The target is a GNAT family acetyltransferase from Actinomycetes.

Target sequence: MADAVERASTRLGLHKKKLRSSDIDILRESTLMNLNWPGERFTMQDLLDTAEFARYIVMDARRGDYGVVACTSQGQWVGTARVLYLPQQNPGYGFVAPGIGELGVSVQPEARGVGLGTELICDVVEIARVRGDRGVSLSVETGNPARKLYEKLGFVDAGGSTGAMLLEF

Starting binder sequence: MSLAEELLEMFDSGEYLKSGLGEYGDPDERVLDFILNYMSAIKSEEELEEVISLFKEKYPEQLSDSQIEKIRKSFKELHR

Here is the predicted structure of the unmutated complex.
């Protein structure tokens, strides 16, 4: 029997590519999906009109933002992970310190439960490590089951009321 | 220095290749991929056309007419 662990993207027939600042539909859809983790509490218009949310849909490669997206052969996105270096004067909910990027990960419902999110998180975390970052942060709301995944991956509570967690290298 | 000149200088330096995303890129579409990756910095059609013009002038064999149309379409979608 094979003892190797096959990547979830391979098992699902997905290919991975760069998430780019021009991928506005992916950025908007994935951000809204994450905001709506407990149910449909926000609309796309709420996302666009609320500064605290809208900063997450702008990816700026000049400040170092990057991501990876897993797509079908027809180009439909199935999962994405990205790291944004939101500035201290206009931070995200997961802000810890300058130079520590904030992770976001989203997986379409039909592809959940088979490790794709973990794979994508590991991809973008390794990129941050190779680049020499101090770590990667994120925000997770109270009650979100994803918190246990982040703890398993080594994220620890960073304090404060926003649910920030940090993975230090 | 214009935005187009700044982006061309960034491309020429190769600094964008140090991101660790090399396995996710297509070397045959390097100019296209770069422009799409930095698209959020381009704020107007005038800036977009200057970017296209400068890259086409310096890298004529790396930016095809079909790729230029993809760039224009992506810009319109970003600003719709």
């Amino acid at each position: 029997m094979a003892d190797a662990v096959e990547r979830a993207s391979t098992r699902l027939g997905l290919h991975k590519k760069k998430l780019r600042s021009s991928d506005i539909d992916i950025l908007r859809e994935s951000t809204l999906m994450n905001l709506n983790w407990p149910g449909e509490r926000f609309t796309m218009q709420d996302l666009l009109d609320t500064a605290e949310f809208a900063r997450y849909i702008v990816m700026d490669a000049r400040r170092g933002d990057y991501g990876v997206v897993a797509c079908t052969s027809q180009g439909q996105w199935v999962g994405t992970a990205r790291v944004l270096y939101l500035p201290q004067q206009n931070p995200g909910y997961g802000f810890v310190a300058p130079g520590i990027g904030e992770l976001g990960v989203s997986v379409q419902p039909e592809a959940r439960g088979v490790g794709l999110g973990t794979e994508l998180i590991c991809d973008v975390v390794e990129i941050a490590r190779v680049r020499g970052d101090r770590g990667v942060s994120l925000s997770v709301e109270t009650g979100n089951p994803a918190r246990k995944l982040y703890e398993k991956l080594g994220f620890v509570d960073a304090g404060g009321s926003t649910g920030a967690m940090l993975l230090e290298f | 220095m214009s935005l187009a000149e700044e982006l061309l200088e960034m491309f020429d330096s190769g600094e964008y290749l140090k991101s660790g995303l090399g396995e996710y890129g297509d070397p045959d579409e390097r100019v296209l991929d770069f422009i799409l990756n930095y698209m959020s910095a381009i704020k107007s059609e005038e800036e977009l056309e200057e970017v296209i013009s400068l890259f086409k002038e310096k890298y004529p064999e790396q930016l095809s007419d079909s790729q230029i149309e993809k760039i224009r379409k992506s810009f319109k979608e970003l600003h719709r």

Every structure and every change in binding described here is computed, not measured.

## Round 1: Position 20

Changing binder glycine 20 to valine is predicted to weaken binding. Gly20 lies in a loop and only grazes target Ile127, and the variant cannot be placed reliably on the target. The loop may need glycine's small size or backbone freedom.

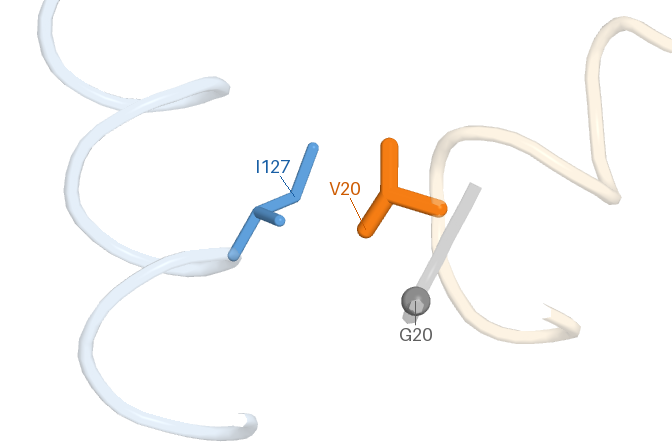
Glycine 20 to valine near target Ile127, overlaid on the parent's pose, with the old residue gray, the new orange and the target blue. Here and below, any dashes link polar atoms that lie close in one sampled model; the description keeps to bonds found in a majority of the models.

## Round 2: Position 38

Replacing tyrosine 38 with lysine leaves a weaker predicted binder. In helix 2, Tyr38 rests against target Ala61 and Arg62, whereas the variant has no dependable binding mode. Lysine removes a flat ring and would bring positive charge near an arginine, and either could be costly.

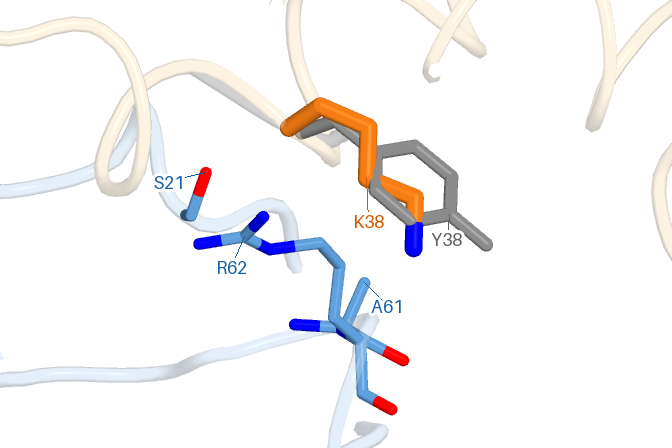
Tyrosine 38 to lysine, overlaid on the parent's pose, with target Ser21, Ala61 and Arg62.

## Round 3: Positions 36 and 40

With leucine 36 to valine and serine 40 to arginine, predicted binding gets worse. Both lie in helix 2 and hydrogen bond to target Ser21 through their backbones. Leu36 also lies against target Arg20 and Ser22, while Ser40 bonds to the backbone of target Met59. The variant's placement is uncertain, and either replacement might disrupt this close fit.

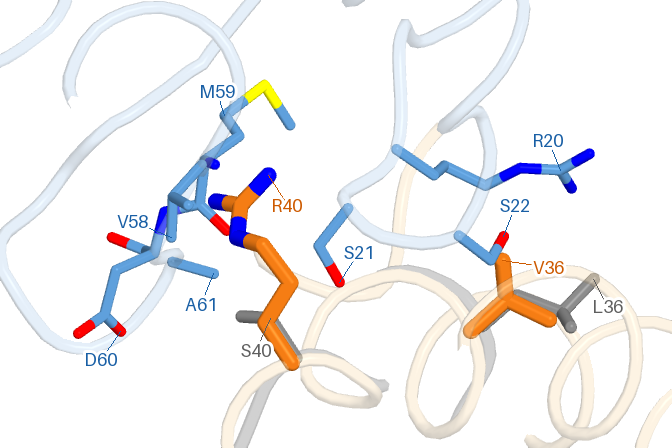
Leucine 36 to valine and serine 40 to arginine, overlaid on the parent's pose, near target Arg20, Ser21, Ser22 and Met59.

## Round 4: Position 24

Tyrosine 24 to lysine is expected to weaken binding. This loop tyrosine covers target Lys16, Lys17, Lys18 and Val68, and no convincing complex emerges without it. A ring can lie along the hydrocarbon stems of lysines, whereas another lysine is probably repelled.

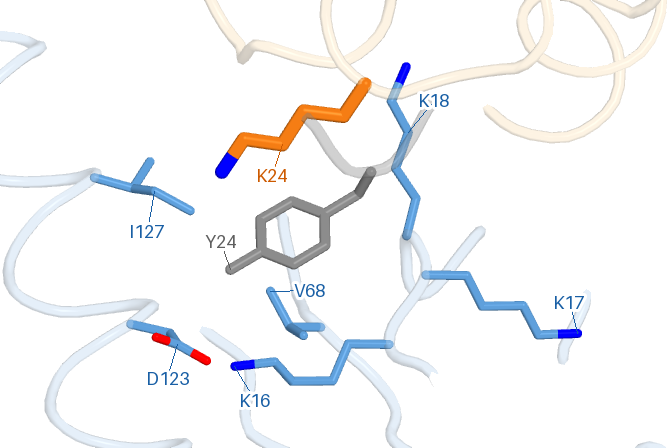
Tyrosine 24 to lysine, overlaid on the parent's pose, with target Lys16, Lys17, Lys18 and Val68.

## Round 5: Position 78

Leucine 78 to tyrosine makes a much stronger predicted binder. Both side chains reach from helix 4 to target Ile24, but the ring may cover it more fully. Elsewhere, binder Asn37 gains a hydrogen bond to the backbone of target Ser21, and binder Asp33 loses its salt bridge to target Lys18. This variant becomes the parent sequence.

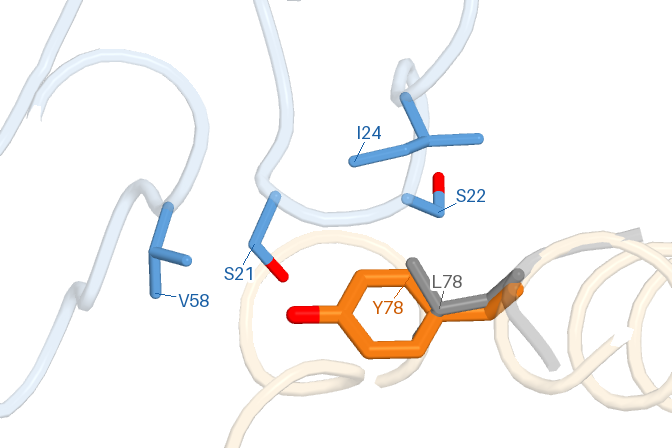
Leucine 78 to tyrosine beside target Ile24 and Val58.

## Round 6: Position 77

For glutamate 77 to lysine, predicted binding stays about where it was. Glu77, in helix 4, hardly reaches target Ile24, while lysine leans on it and forms a salt bridge with target Asp25. Shedding water and immobilizing a flexible side chain may offset that gain. The parent sequence is retained.

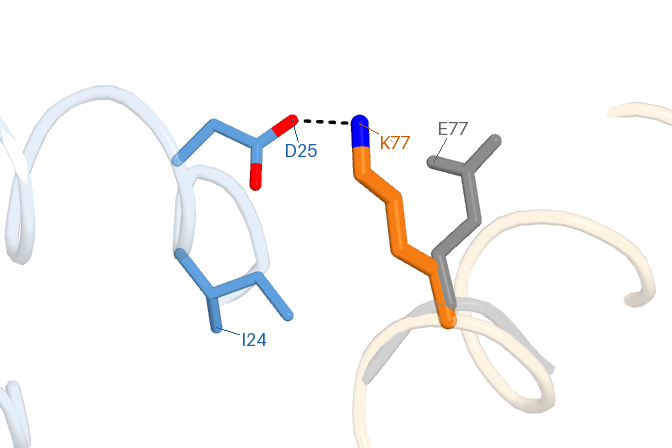
Glutamate 77 to lysine with target Ile24 and Asp25.

## Round 7: Positions 40, 77 and 78

Together, serine 40 to proline, glutamate 77 to arginine and tyrosine 78 to glutamine are predicted to weaken binding greatly. No trustworthy pose remains. Proline cannot make serine's side-chain hydrogen bond to target Met59 and may distort helix 2, while glutamine removes the ring from target Ile24. The three effects cannot be separated.

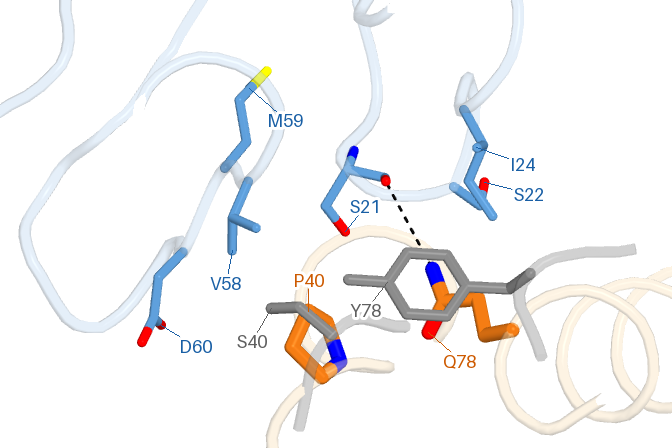
Serine 40 to proline and tyrosine 78 to glutamine near target Ser21, Ile24 and Met59.

## Round 8: Positions 6, 36 and 74

Glutamate 6 to leucine, leucine 36 to phenylalanine and serine 74 to valine leave a far weaker predicted binder. Its position on the target is unresolved. Leucine cannot keep the salt bridge from helix 1 to target Arg62, and the larger residues at 36 and 74 could crowd target Ser22. Any of these may contribute.

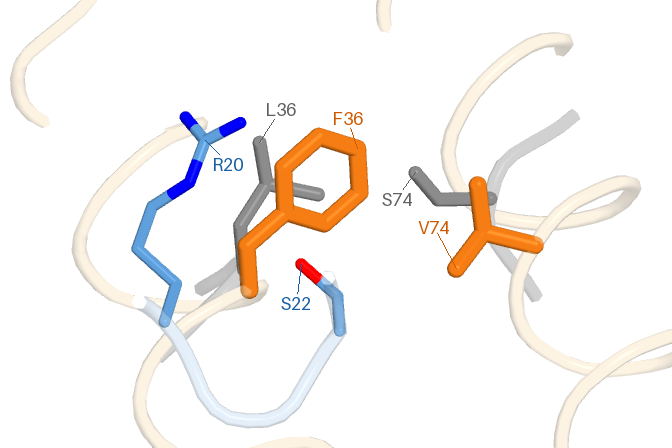
Leucine 36 to phenylalanine and serine 74 to valine with target Arg20 and Ser22.

## Round 9: Positions 74 and 77

With serine 74 to asparagine and glutamate 77 to isoleucine, modelled binding declines. Like the residues they replace in helix 4, both merely brush the target, Asn74 at Ser22 and Ile77 at Ile24 and now Asp25. These contacts do not explain the loss.

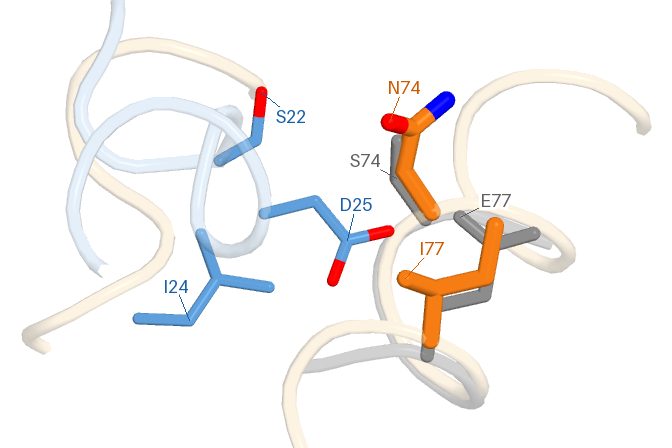
Serine 74 to asparagine and glutamate 77 to isoleucine near target Ser22, Ile24 and Asp25.

## Round 10: Positions 38 and 77

Tyrosine 38 to histidine, paired with glutamate 77 to glutamine, is expected to strengthen binding. His38 keeps contact with target Ala61 but not Arg62. Gln77 hydrogen bonds to target Asp25, which glutamate might have repelled. Binder Ser40 gains a bond to target Ser21, while binder Leu36 and Asn37 each lose one. The pair enters the parent sequence, with individual contributions unknown.

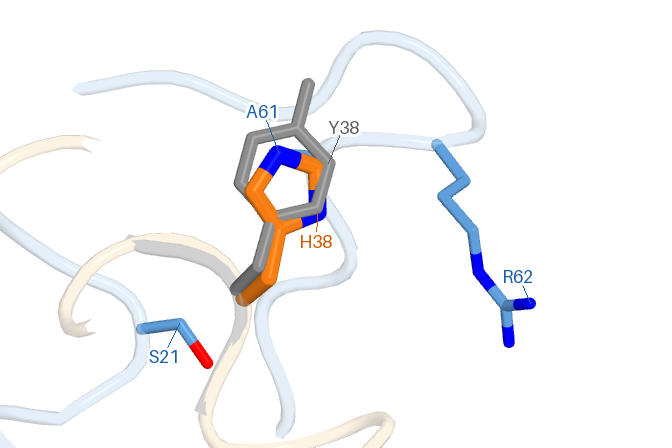
Tyrosine 38 to histidine with target Ser21, Ala61 and Arg62.

## Round 11: Position 10

Methionine 10 to glutamate gives a weaker predicted binder. In helix 1, methionine's packing against target Arg62 becomes a salt bridge, and the binder's hydrogen bonds to target Ser21 rearrange. The new ion pair may not repay the lost packing, perhaps because binder Glu6 already pairs with that arginine.

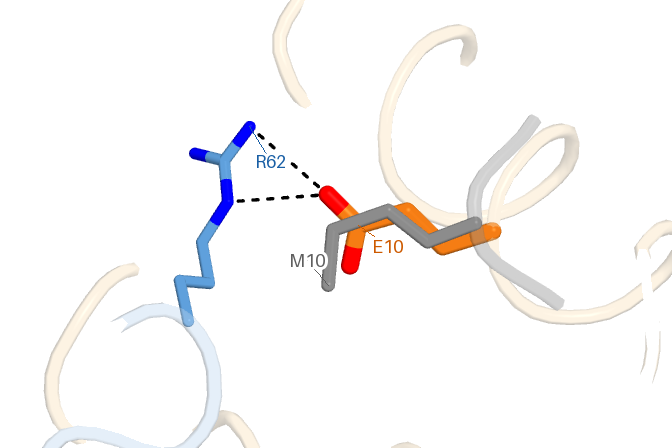
Methionine 10 to glutamate beside target Arg62.

## Round 12: Position 25

When glycine 25 is changed to isoleucine, predicted binding improves. The loop glycine scarcely meets target Lys18, but isoleucine settles against it, probably along its nonpolar stem. Binder Tyr24 gains a backbone-to-backbone hydrogen bond with that lysine, binder Asn37 also bonds to it, and binder Asp33 packs against target Arg20. Ile25 joins the parent sequence.

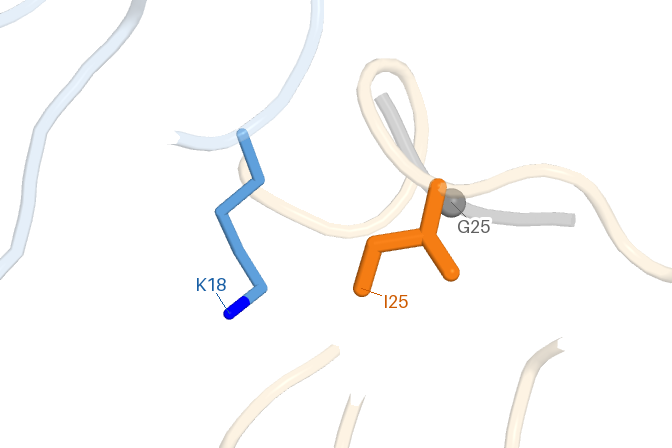
Glycine 25 to isoleucine beside target Lys18.

## Round 13: Positions 19 and 80

Serine 19 to asparagine, with arginine 80 to tryptophan, is predicted to weaken binding. Asn19 extends the loop's contact from target Arg131 to Val130. Trp80 removes a positive charge near target Arg28 but finds no lasting partner, and binder Asn37 loses its bond to target Lys18. These losses may outweigh the gains, though neither replacement is tested alone.

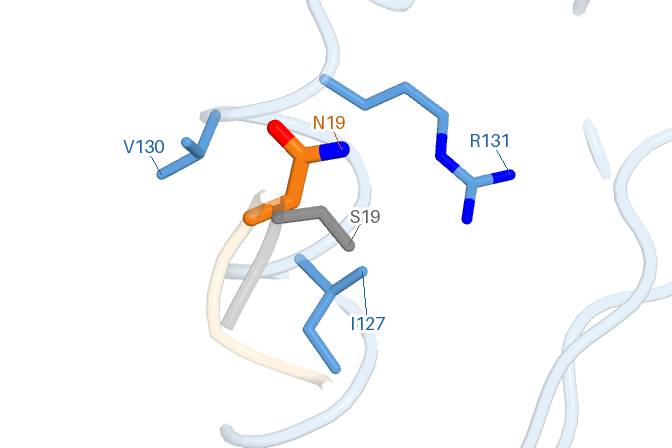
Serine 19 to asparagine with target Ile127, Val130 and Arg131.

## Round 14: Positions 10, 16 and 39

Methionine 10 to glutamate, tyrosine 16 to histidine and methionine 39 to phenylalanine produce a stronger predicted binder. Glu10 again pairs with target Arg62, which binder His38 now touches. Position 16 stays without a stable target contact, and Phe39 keeps methionine's contacts with target Ser21 and Ser22. The binder also loses some contacts with target Lys18 and Ser21.

All three enter the parent sequence. Glu10 alone was unfavorable in an earlier parent, so the gain may come from its companions or the changed context.

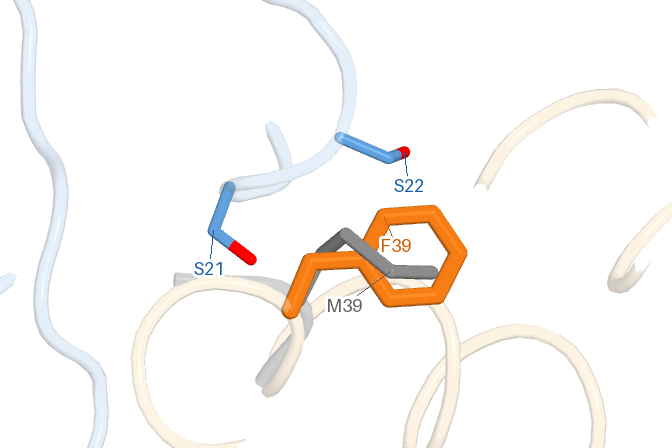
Methionine 39 to phenylalanine with target Ser21 and Ser22.

## Round 15: Positions 24 and 25

With tyrosine 24 to tryptophan and isoleucine 25 to tryptophan, computed binding gets much worse. Trp24 covers the same target residues as tyrosine but loses the backbone bond to target Lys18, which Trp25 only skims. Binder Ser19 and Asp33 also lose packing contacts. Two adjacent bulky rings may keep the loop from seating properly.

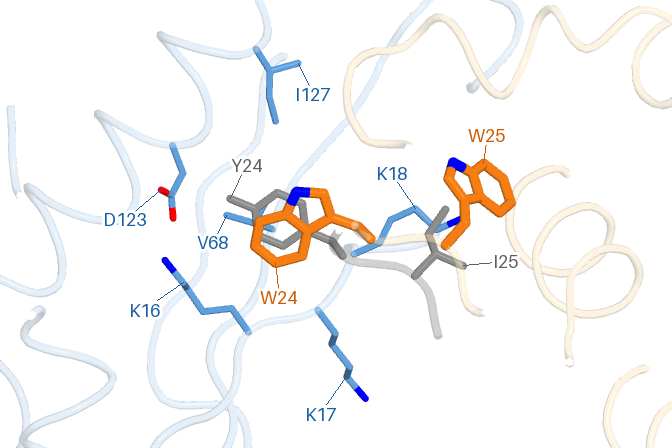
Tyrosine 24 and isoleucine 25 to tryptophan near target Lys16, Lys17, Lys18 and Val68.

## Round 16: Positions 19 and 39

Serine 19 to glycine and phenylalanine 39 to isoleucine are expected to leave binding essentially unchanged. Gly19 loosens contact with target Val130 and Arg131, while Ile39 preserves phenylalanine's contacts. New packing, of binder Lys18 on target Arg131 and binder Leu21 on target Lys18, may balance this and two lost hydrogen bonds from helix 2. The parent sequence stands.

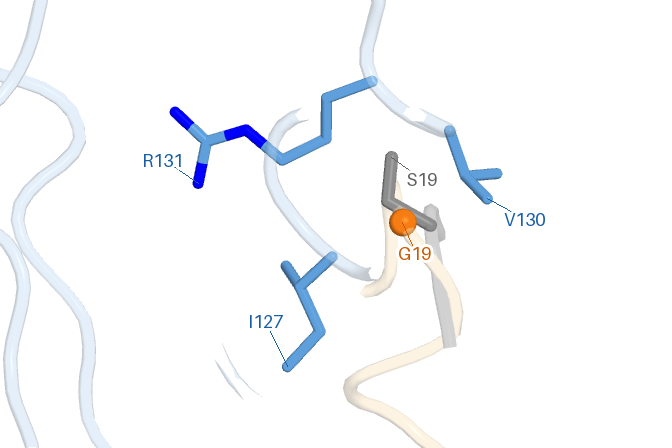
Serine 19 to glycine with target Ile127, Val130 and Arg131.

## What the predictions favor

The best design comes from round 14. It has a confidently modelled interface and is predicted to bind far better than the starting binder.

Final binder sequence: MSLAEELLEEFDSGEHLKSGLGEYIDPDERVLDFILNHFSAIKSEEELEEVISLFKEKYPEQLSDSQIEKIRKSFKQYHR

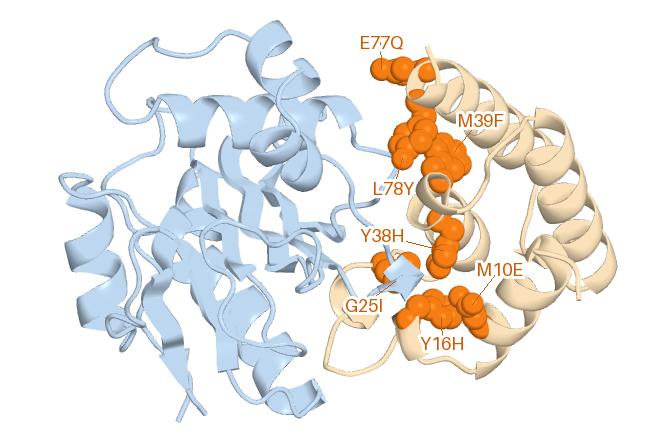
The final complex, with the target pale blue, the binder pale orange and the replaced side chains as orange spheres.

The predictions favor uncharged packing against the target's strand of Lys16 to Lys18, supplied by binder Tyr24 and Ile25, with glycine kept at loop position 20. Helix 2 lies along target Arg20 to Ser22, largely through backbone hydrogen bonds. It fares best with Leu36, a small polar Ser40, a ring at 38 and a hydrophobic residue at 39.

In helix 4, tyrosine at 78 against target Ile24 gives the largest predicted gain, and the neutral Gln77 bonds to target Asp25. Binder Glu6 and Glu10 pair with target Arg62, and binder Asp33 with target Lys18 and Arg20, although an added salt bridge alone brings no predicted benefit in either case tested.

The choices to avoid are valine at 20, lysine at 24 or 38 facing the target's positive charges, and paired tryptophans at 24 and 25. Replacements at 36 and 40 also call for caution, though they are tested only in combination.